The target was the carrier domain-containing protein from Cloacibacillus, possibly just one domain of it.

Target sequence: MDTKQFIEELAEILEADPTTLTLDSDFRESADYWSSLTGFSILIFMQDRCGVNVPVDDFLEMHTVGDLYKAASKEGE

Starting nanobody, numbered sequentially along the chain: EVQLVESGGGVVQPGGSLRLSCAASGSISSSDPMAWYRQAPGKQRELVALIDYDGASKSADSVKGRFTISRVNAKDTVYLQMNSLRPEDTALYYCYMVRIVGGLLVTYWGQGTLVTVSS

The predicted pose of the binder on its target:
Amino acid sequence: MDTKQFIEELAEILEADPTTLTLDSDFRESADYWSSLTGFSILIFMQDRCGVNVPVDDFLEMHTVGDLYKAASKEGE
Amino acid sequence: EVQLVESGGGVVQPGGSLRLSCAASGSISSSDPMAWYRQAPGKQRELVALIDYDGASKSADSVKGRFTISRVNAKDTVYLQMNSLRPEDTALYYCYMVRIVGGLLVTYWGQGTLVTVSS
């Protein structure tokens, strides 16, 4: 999945403006409303759309959209 | 083992309404989110709506204002109220549940219930 597509789909989950979201953006701060359901939605997105099962402990240490994108690319796809 | 059974699918005209039900049974954790997905022929499946135990929910932009997810915890049942149905809503609708097992996200899926929106 390329960077533009990743940002667009993630922005939908965050209910954020995709034109302002970048790889340097903090995804929790960029969310319109952050809740545990937002976190689950991101993990589901990573598994379903990116083919990556991100360990919850690793996810809790991630801060930027770029952190997520890097993890999404590690499956060698 | 968790078992999910969907019902309520059928054939409806554009502009119509349907209510899908998903009954959960087996070893259910009351804290796990539940969701509806759909898959039309030849398309990737997509998340329709997600709800947590406390009733907080999220839904896809394509269905906002038309579909409402709800949950009755005493019945271990989640519902999807679908209003203002359109032909593009035609799909196999799956109930699913999400659980964290050993620090990893695990999903459980039902068999699906078919919704056809056609004149």
């Amino acid at each position: 999945m390329d960077t533009k597509q990743f940002i667009e789909e993630l922005a939908e989950i965050l209910e954020a403006d995709p034109t302002t979201l970048t790889l340097d953006s903090d995804f929790r701060e960029s969310a319109d409303y952050w809740s545990s359901l937002t976190g689950f939605s991101i993990l589901i997105f990573m598994q379903d759309r990116c083919g990556v099962n991100v360990p919850v402990d690793d996810f809790l240490e991630m801060h930027t959209v770029g952190d997520l994108y890097k993890a999404a690319s590690k499956e060698g796809e | 083992e968790v078992q999910l059974v969907e019902s309520g699918g059928g054939v409806v005209q554009p502009g119509g309404s349907l209510r899908l039900s998903c009954a959960a049974s087996g070893s259910i954790s009351s804290s796990d989110p539940m969701a509806w997905y759909r898959q039309a022929p030849g398309k990737q499946r997509e998340l329709v709506a997600l709800i947590d135990y406390d009733g907080a929910s999220k839904s896809a932009d394509s269905v906002k204002g038309r579909f409402t997810i709800s949950r009755v915890n005493a019945k271990d049942t989640v519902y999807l109220q679908m209003n203002s149905l359109r032909p593009e809503d035609t799909a196999l609708y799956y109930c699913y549940m999400v659980r964290i097992v050993g620090g990893l996200l695990v999903t459980y899926w039902g068999q699906g219930t078919l919704v056809t929106v056609s004149s």

Every structure and binding effect described here was computed, not observed in an experiment.

The first round combined K58G and V98L, and predicted binding by this variant trailed that of the starting design. The binder's K58, in CDR2, had formed a salt bridge with target E15 and leaned on L37, while V98, in CDR3, lay against target F40 and I44. Glycine could make no salt bridge, and leucine added bulk. The variant could not be placed reliably, and neither swap could be blamed alone.

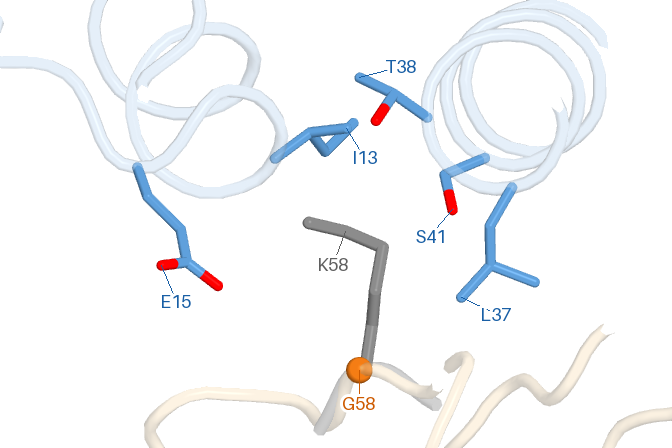
K58G near target I13, E15, L37, T38 and S41, with the old side chain gray, the new one orange and target residues blue. Throughout, dashed lines are the polar contacts of just the one model drawn; a bond that most other predictions lack is treated as absent in the text.

Our model suggested that the next swap, G103W in CDR3, hindered recognition of the target. The glycine had shared a backbone-to-backbone hydrogen bond with target V56. No dependable binding position emerged with tryptophan, perhaps because its large ring obstructed that close approach of the main chains.

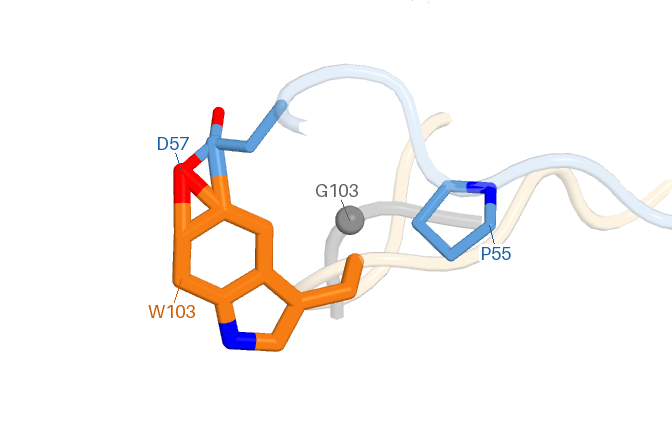
G103W near target P55 and D57.

With the running best as the baseline, L50R and D52L together lowered predicted affinity. Both original CDR2 residues had rested against target L37. Arginine may have been a poor neighbor for that hydrophobic side chain, but the modelled complex was too uncertain to show what either swap did.

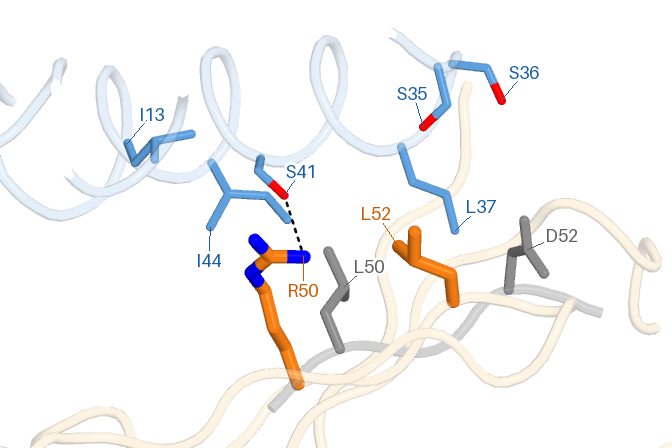
L50R and D52L near target S36, L37, S41 and I44.

Through P33I and Y96M the binder was modified in CDR1 and CDR3, and its predicted affinity rose. Proline had contacted target F40, whereas isoleucine reached both F40 and L37. Methionine kept the tyrosine's contact with target I44, and the binder's L105 gained one with F40. Fuller coverage of this hydrophobic patch probably helped, even though binder D61 now lay near the similarly charged target E15. Both swaps were carried forward, their separate contributions unknown.

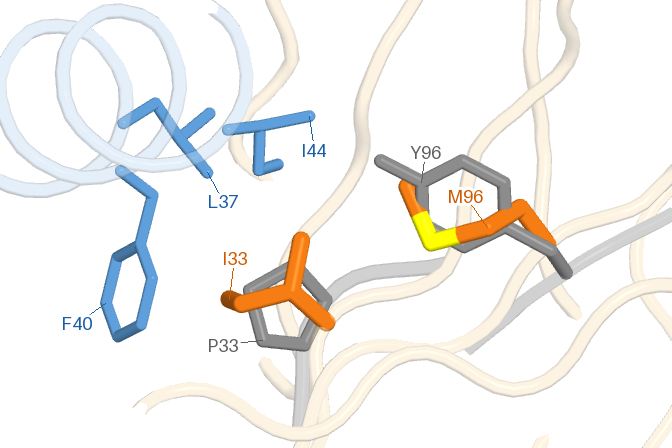
P33I and Y96M near target L37, F40 and I44.

Computed binding by the L105F variant fell short of the running best. This CDR3 leucine had nestled against target F40, L43 and I44, with its backbone hydrogen-bonded to N53. Phenylalanine was also hydrophobic, yet gave no trustworthy complex, suggesting that shape and size mattered here too.

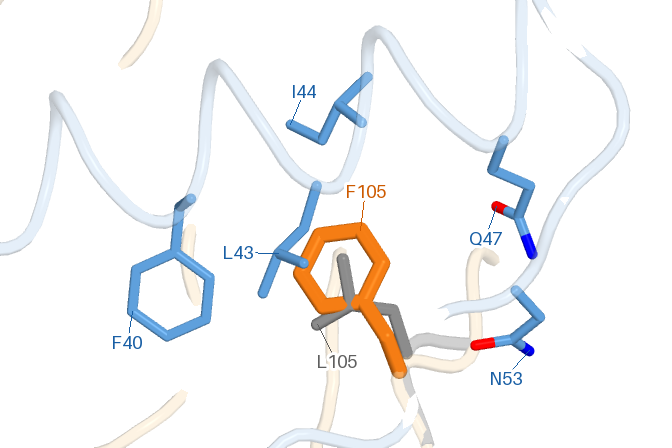
L105F near target F40, L43, I44, Q47 and N53.

The model suggested that T107Q, in CDR3, enhanced recognition. Threonine had hydrogen-bonded to target Q47, and glutamine bonded to both Q47 and D48, plausibly because its amide reached farther. Binder D52 also settled against target L37. The gain came despite losses in the framework, where Q44 parted from target R49 and R45 gave up its salt bridge with target D48. T107Q joined the running best.

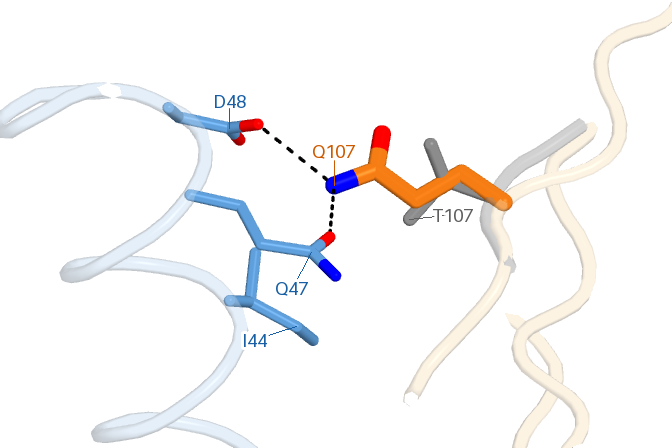
T107Q near target I44, Q47 and D48.

Against that new baseline, I100R with Q107G sharply lowered predicted affinity. The CDR3 isoleucine had sat against target F40 and V56, and the glutamine had bonded to Q47 and D48. The variant had no reliable placement. Putting a charge at a hydrophobic contact and removing a hydrogen-bonding side chain could each have contributed.

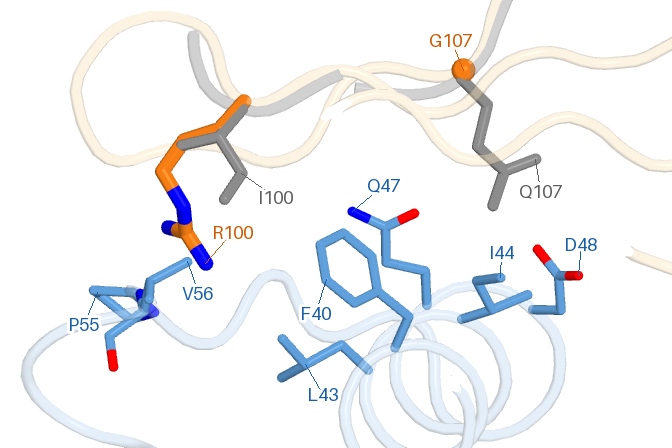
Q107G and I100R, laid onto the earlier design's pose, near target F40, Q47, D48 and V56.

The next round changed the binder through L104V and L105R, and its expected affinity fell. L104 had rested on target N53 and P55, while L105 contacted F40, L43 and Q47. The binder now docked differently, with valine making no lasting contact and arginine only grazing target S36, V56 and L60. The pair seemed to have cost CDR3 its usual seat.

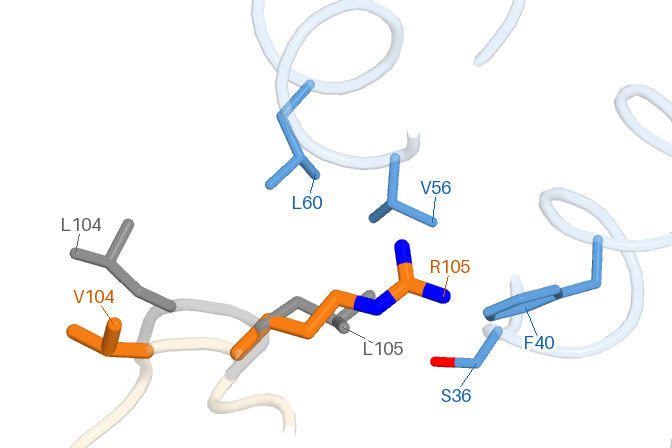
L105R and L104V near target S36, F40, V56 and L60, with the old binder laid onto the new pose.

Modelled binding by the I33S variant lagged behind the running best. Isoleucine had spanned target L37 and F40. In an altered binding arrangement, serine kept F40 and hydrogen-bonded to target S36, but lost L37. The new polar bond apparently did not repay the lost hydrophobic surface.

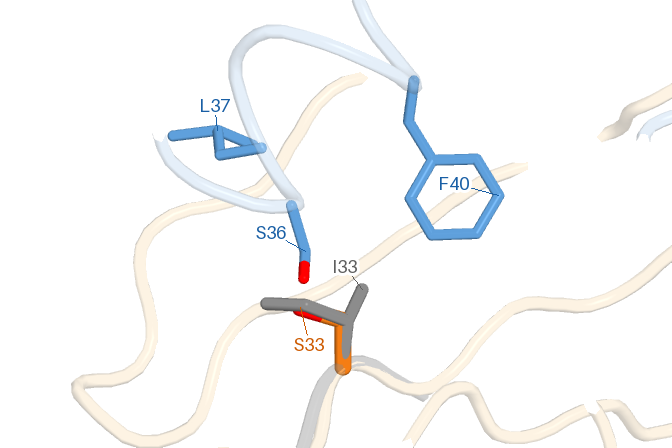
I33S near target S36, L37 and F40, with the old binder laid onto the new pose.

Our model indicated that V98W with G103S greatly hindered recognition. Valine had touched target F40 and I44, whereas tryptophan met I44 and Q47, and binder D52 lost its contact with target L37. Serine preserved the backbone bond to target V56. Crowding by the tryptophan was a plausible cause, although a cost from serine could not be excluded.

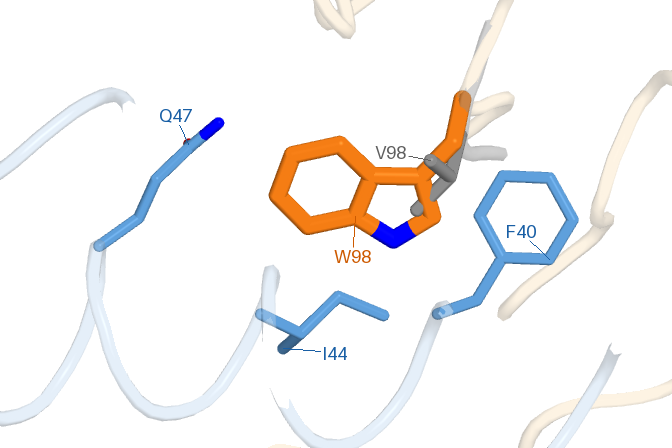
V98W near target F40, I44 and Q47.

Relative to the running best, V98A raised predicted affinity. Alanine gave up the valine's contact with target F40 and only brushed I44, and binder D52 loosened from target L37. However, the binder's framework Y37 now lay against target D48 and hydrogen-bonded to it, while binder L105 gained contact with I44. A smaller side chain may have let its neighbors settle closer, consistent with the poorer showing of the variants containing leucine or tryptophan here. V98A was kept.

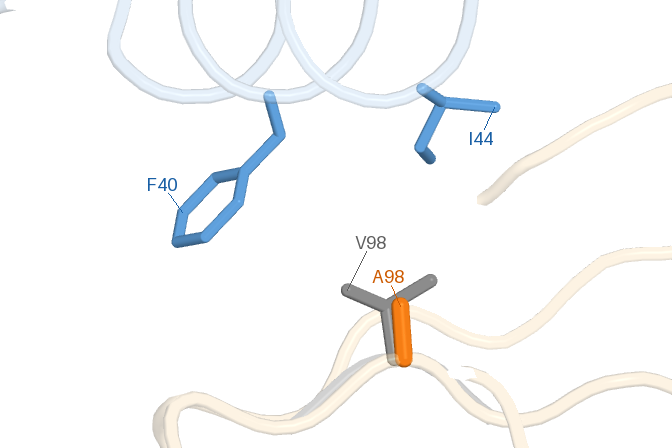
V98A near target F40 and I44.

With I100L the binder was modified again, and its computed affinity held roughly steady. Leucine contacted target F40 and V56 just as isoleucine had, so this site seemed to accept either branching pattern in a hydrophobic side chain of that size. The running best retained isoleucine.

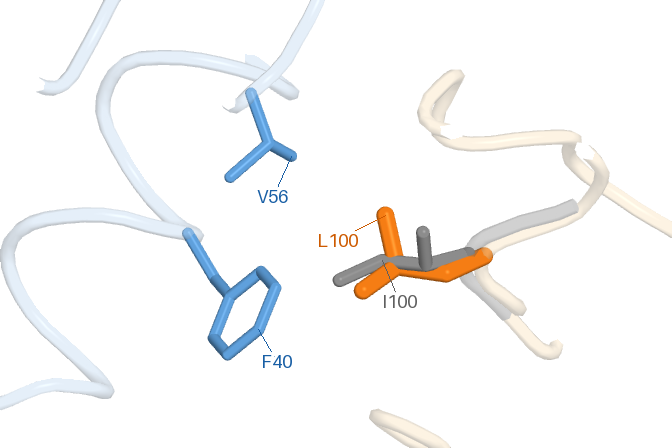
I100L near target F40 and V56.

Predicted binding by the variant carrying L105R alone was far behind that of the running best. Leucine had fitted against target F40, L43 and I44, with a backbone hydrogen bond to Q47. Arginine kept none of this and met target L60 in a different docking arrangement. A long, charged side chain appeared ill suited to the patch that leucine had covered.

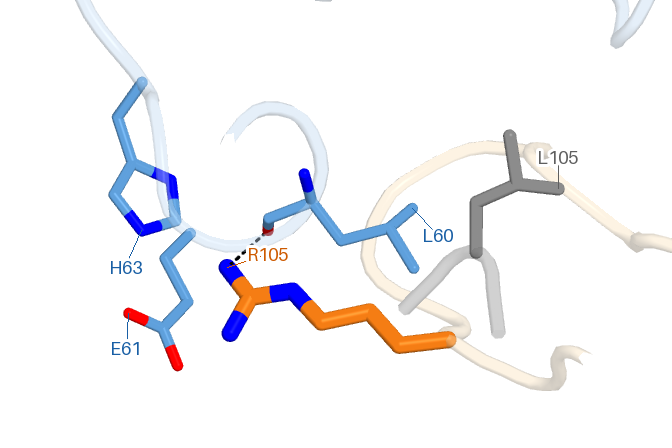
L105R near target L60, E61 and H63, with the old binder laid onto the new pose.

The model suggested that S31T with L50Y strongly impaired recognition. In CDR1, serine had skimmed target F40, and threonine made no consistent contact. In CDR2, tyrosine pressed on target L37 and S41, which leucine had only lightly touched. Meanwhile binder Y37 lost its hold on target D48, and binder D61 drew away from target E12. The larger ring may have propped the surfaces apart, though its effect was not isolated.

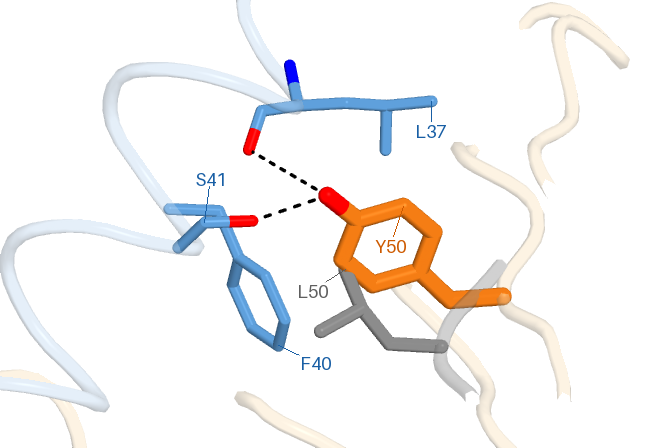
L50Y near target L37, F40 and S41.

Taking the running best as the baseline, the reversal Q107T lowered expected affinity. Threonine kept the hydrogen bond to target Q47 but not to D48, and binder Y37 lost its own bond to D48. The binder's Q44 and R45 recovered their links to target R49 and D48, and its D61 gained a backbone hydrogen bond to target E12. These gains seemingly did not compensate, which again pointed to glutamine at 107.

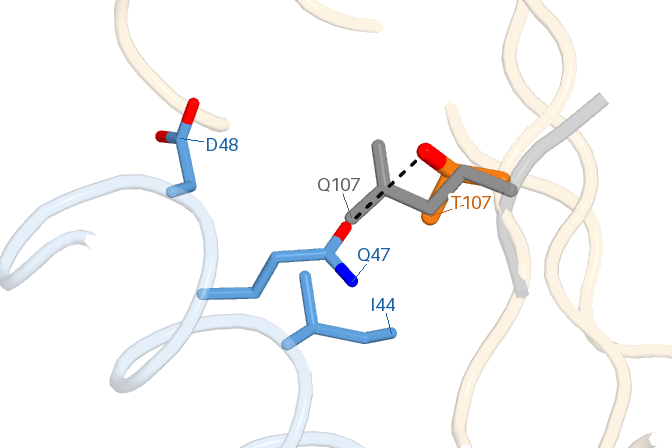
Q107T near target I44, Q47 and D48.

Through D52S and A56N the binder was altered in CDR2, and its predicted affinity stayed about level. Aspartate had grazed target S36 and L37, and serine grazed only L37. Asparagine, like alanine before it, made only glancing contact with L37. Such marginal positions probably contributed little, and neither swap was adopted.

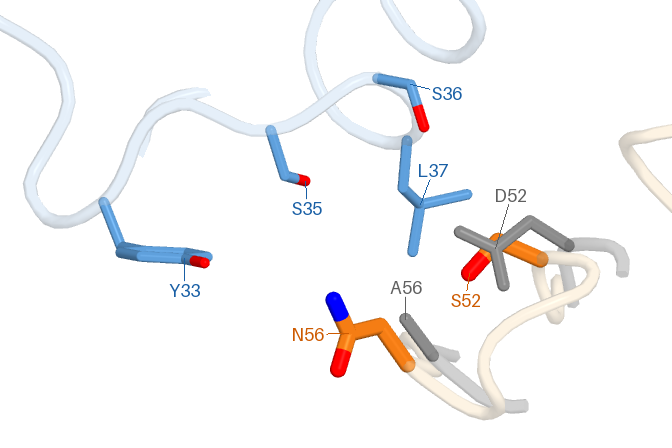
D52S and A56N near target Y33, S35, S36 and L37.

The best design overall carried P33I, Y96M, V98A and T107Q. It was predicted to bind far better than the starting nanobody, with moderate confidence in the modelled interface.

Final sequence: EVQLVESGGGVVQPGGSLRLSCAASGSISSSDIMAWYRQAPGKQRELVALIDYDGASKSADSVKGRFTISRVNAKDTVYLQMNSLRPEDTALYYCMMARIVGGLLVQYWGQGTLVTVSS

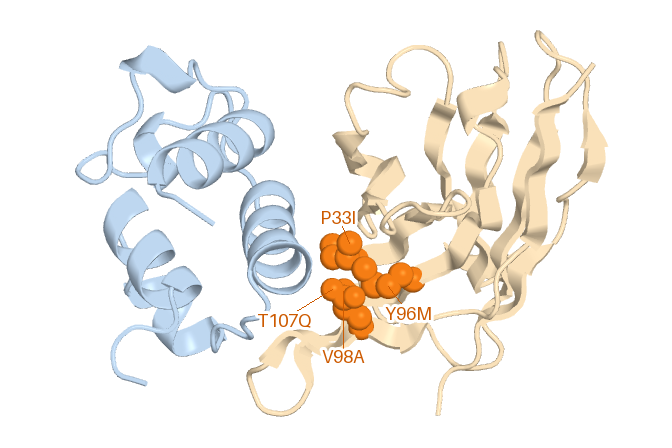
The whole final complex, with the target pale blue, the binder pale orange and the side chains that differ from the start as orange spheres.

The predictions favored a binder that covered the target's helical hydrophobic patch, L37, F40, L43 and I44, with medium-sized aliphatic side chains. That meant isoleucine at binder position 33, isoleucine or leucine at 100, and above all leucine at 105. Position 98 did best with a small alanine, and methionine at 96 was favored only as tested alongside I33.

Around that patch, the predictions favored glutamine at binder position 107, bonding to target Q47 and D48, with binder Y37 also engaging D48. The best design kept G103 for its backbone bond to target V56, L104 against target N53 and P55, and K58 paired with target E15, although the latter two were only ever changed alongside other swaps.

The swaps to avoid, by these predictions, were phenylalanine or arginine at binder position 105, tryptophan at 103, serine at 33 and threonine at 107. Larger side chains at 50 and 98 and arginine at 100 were also suspect, but only on the evidence of paired swaps.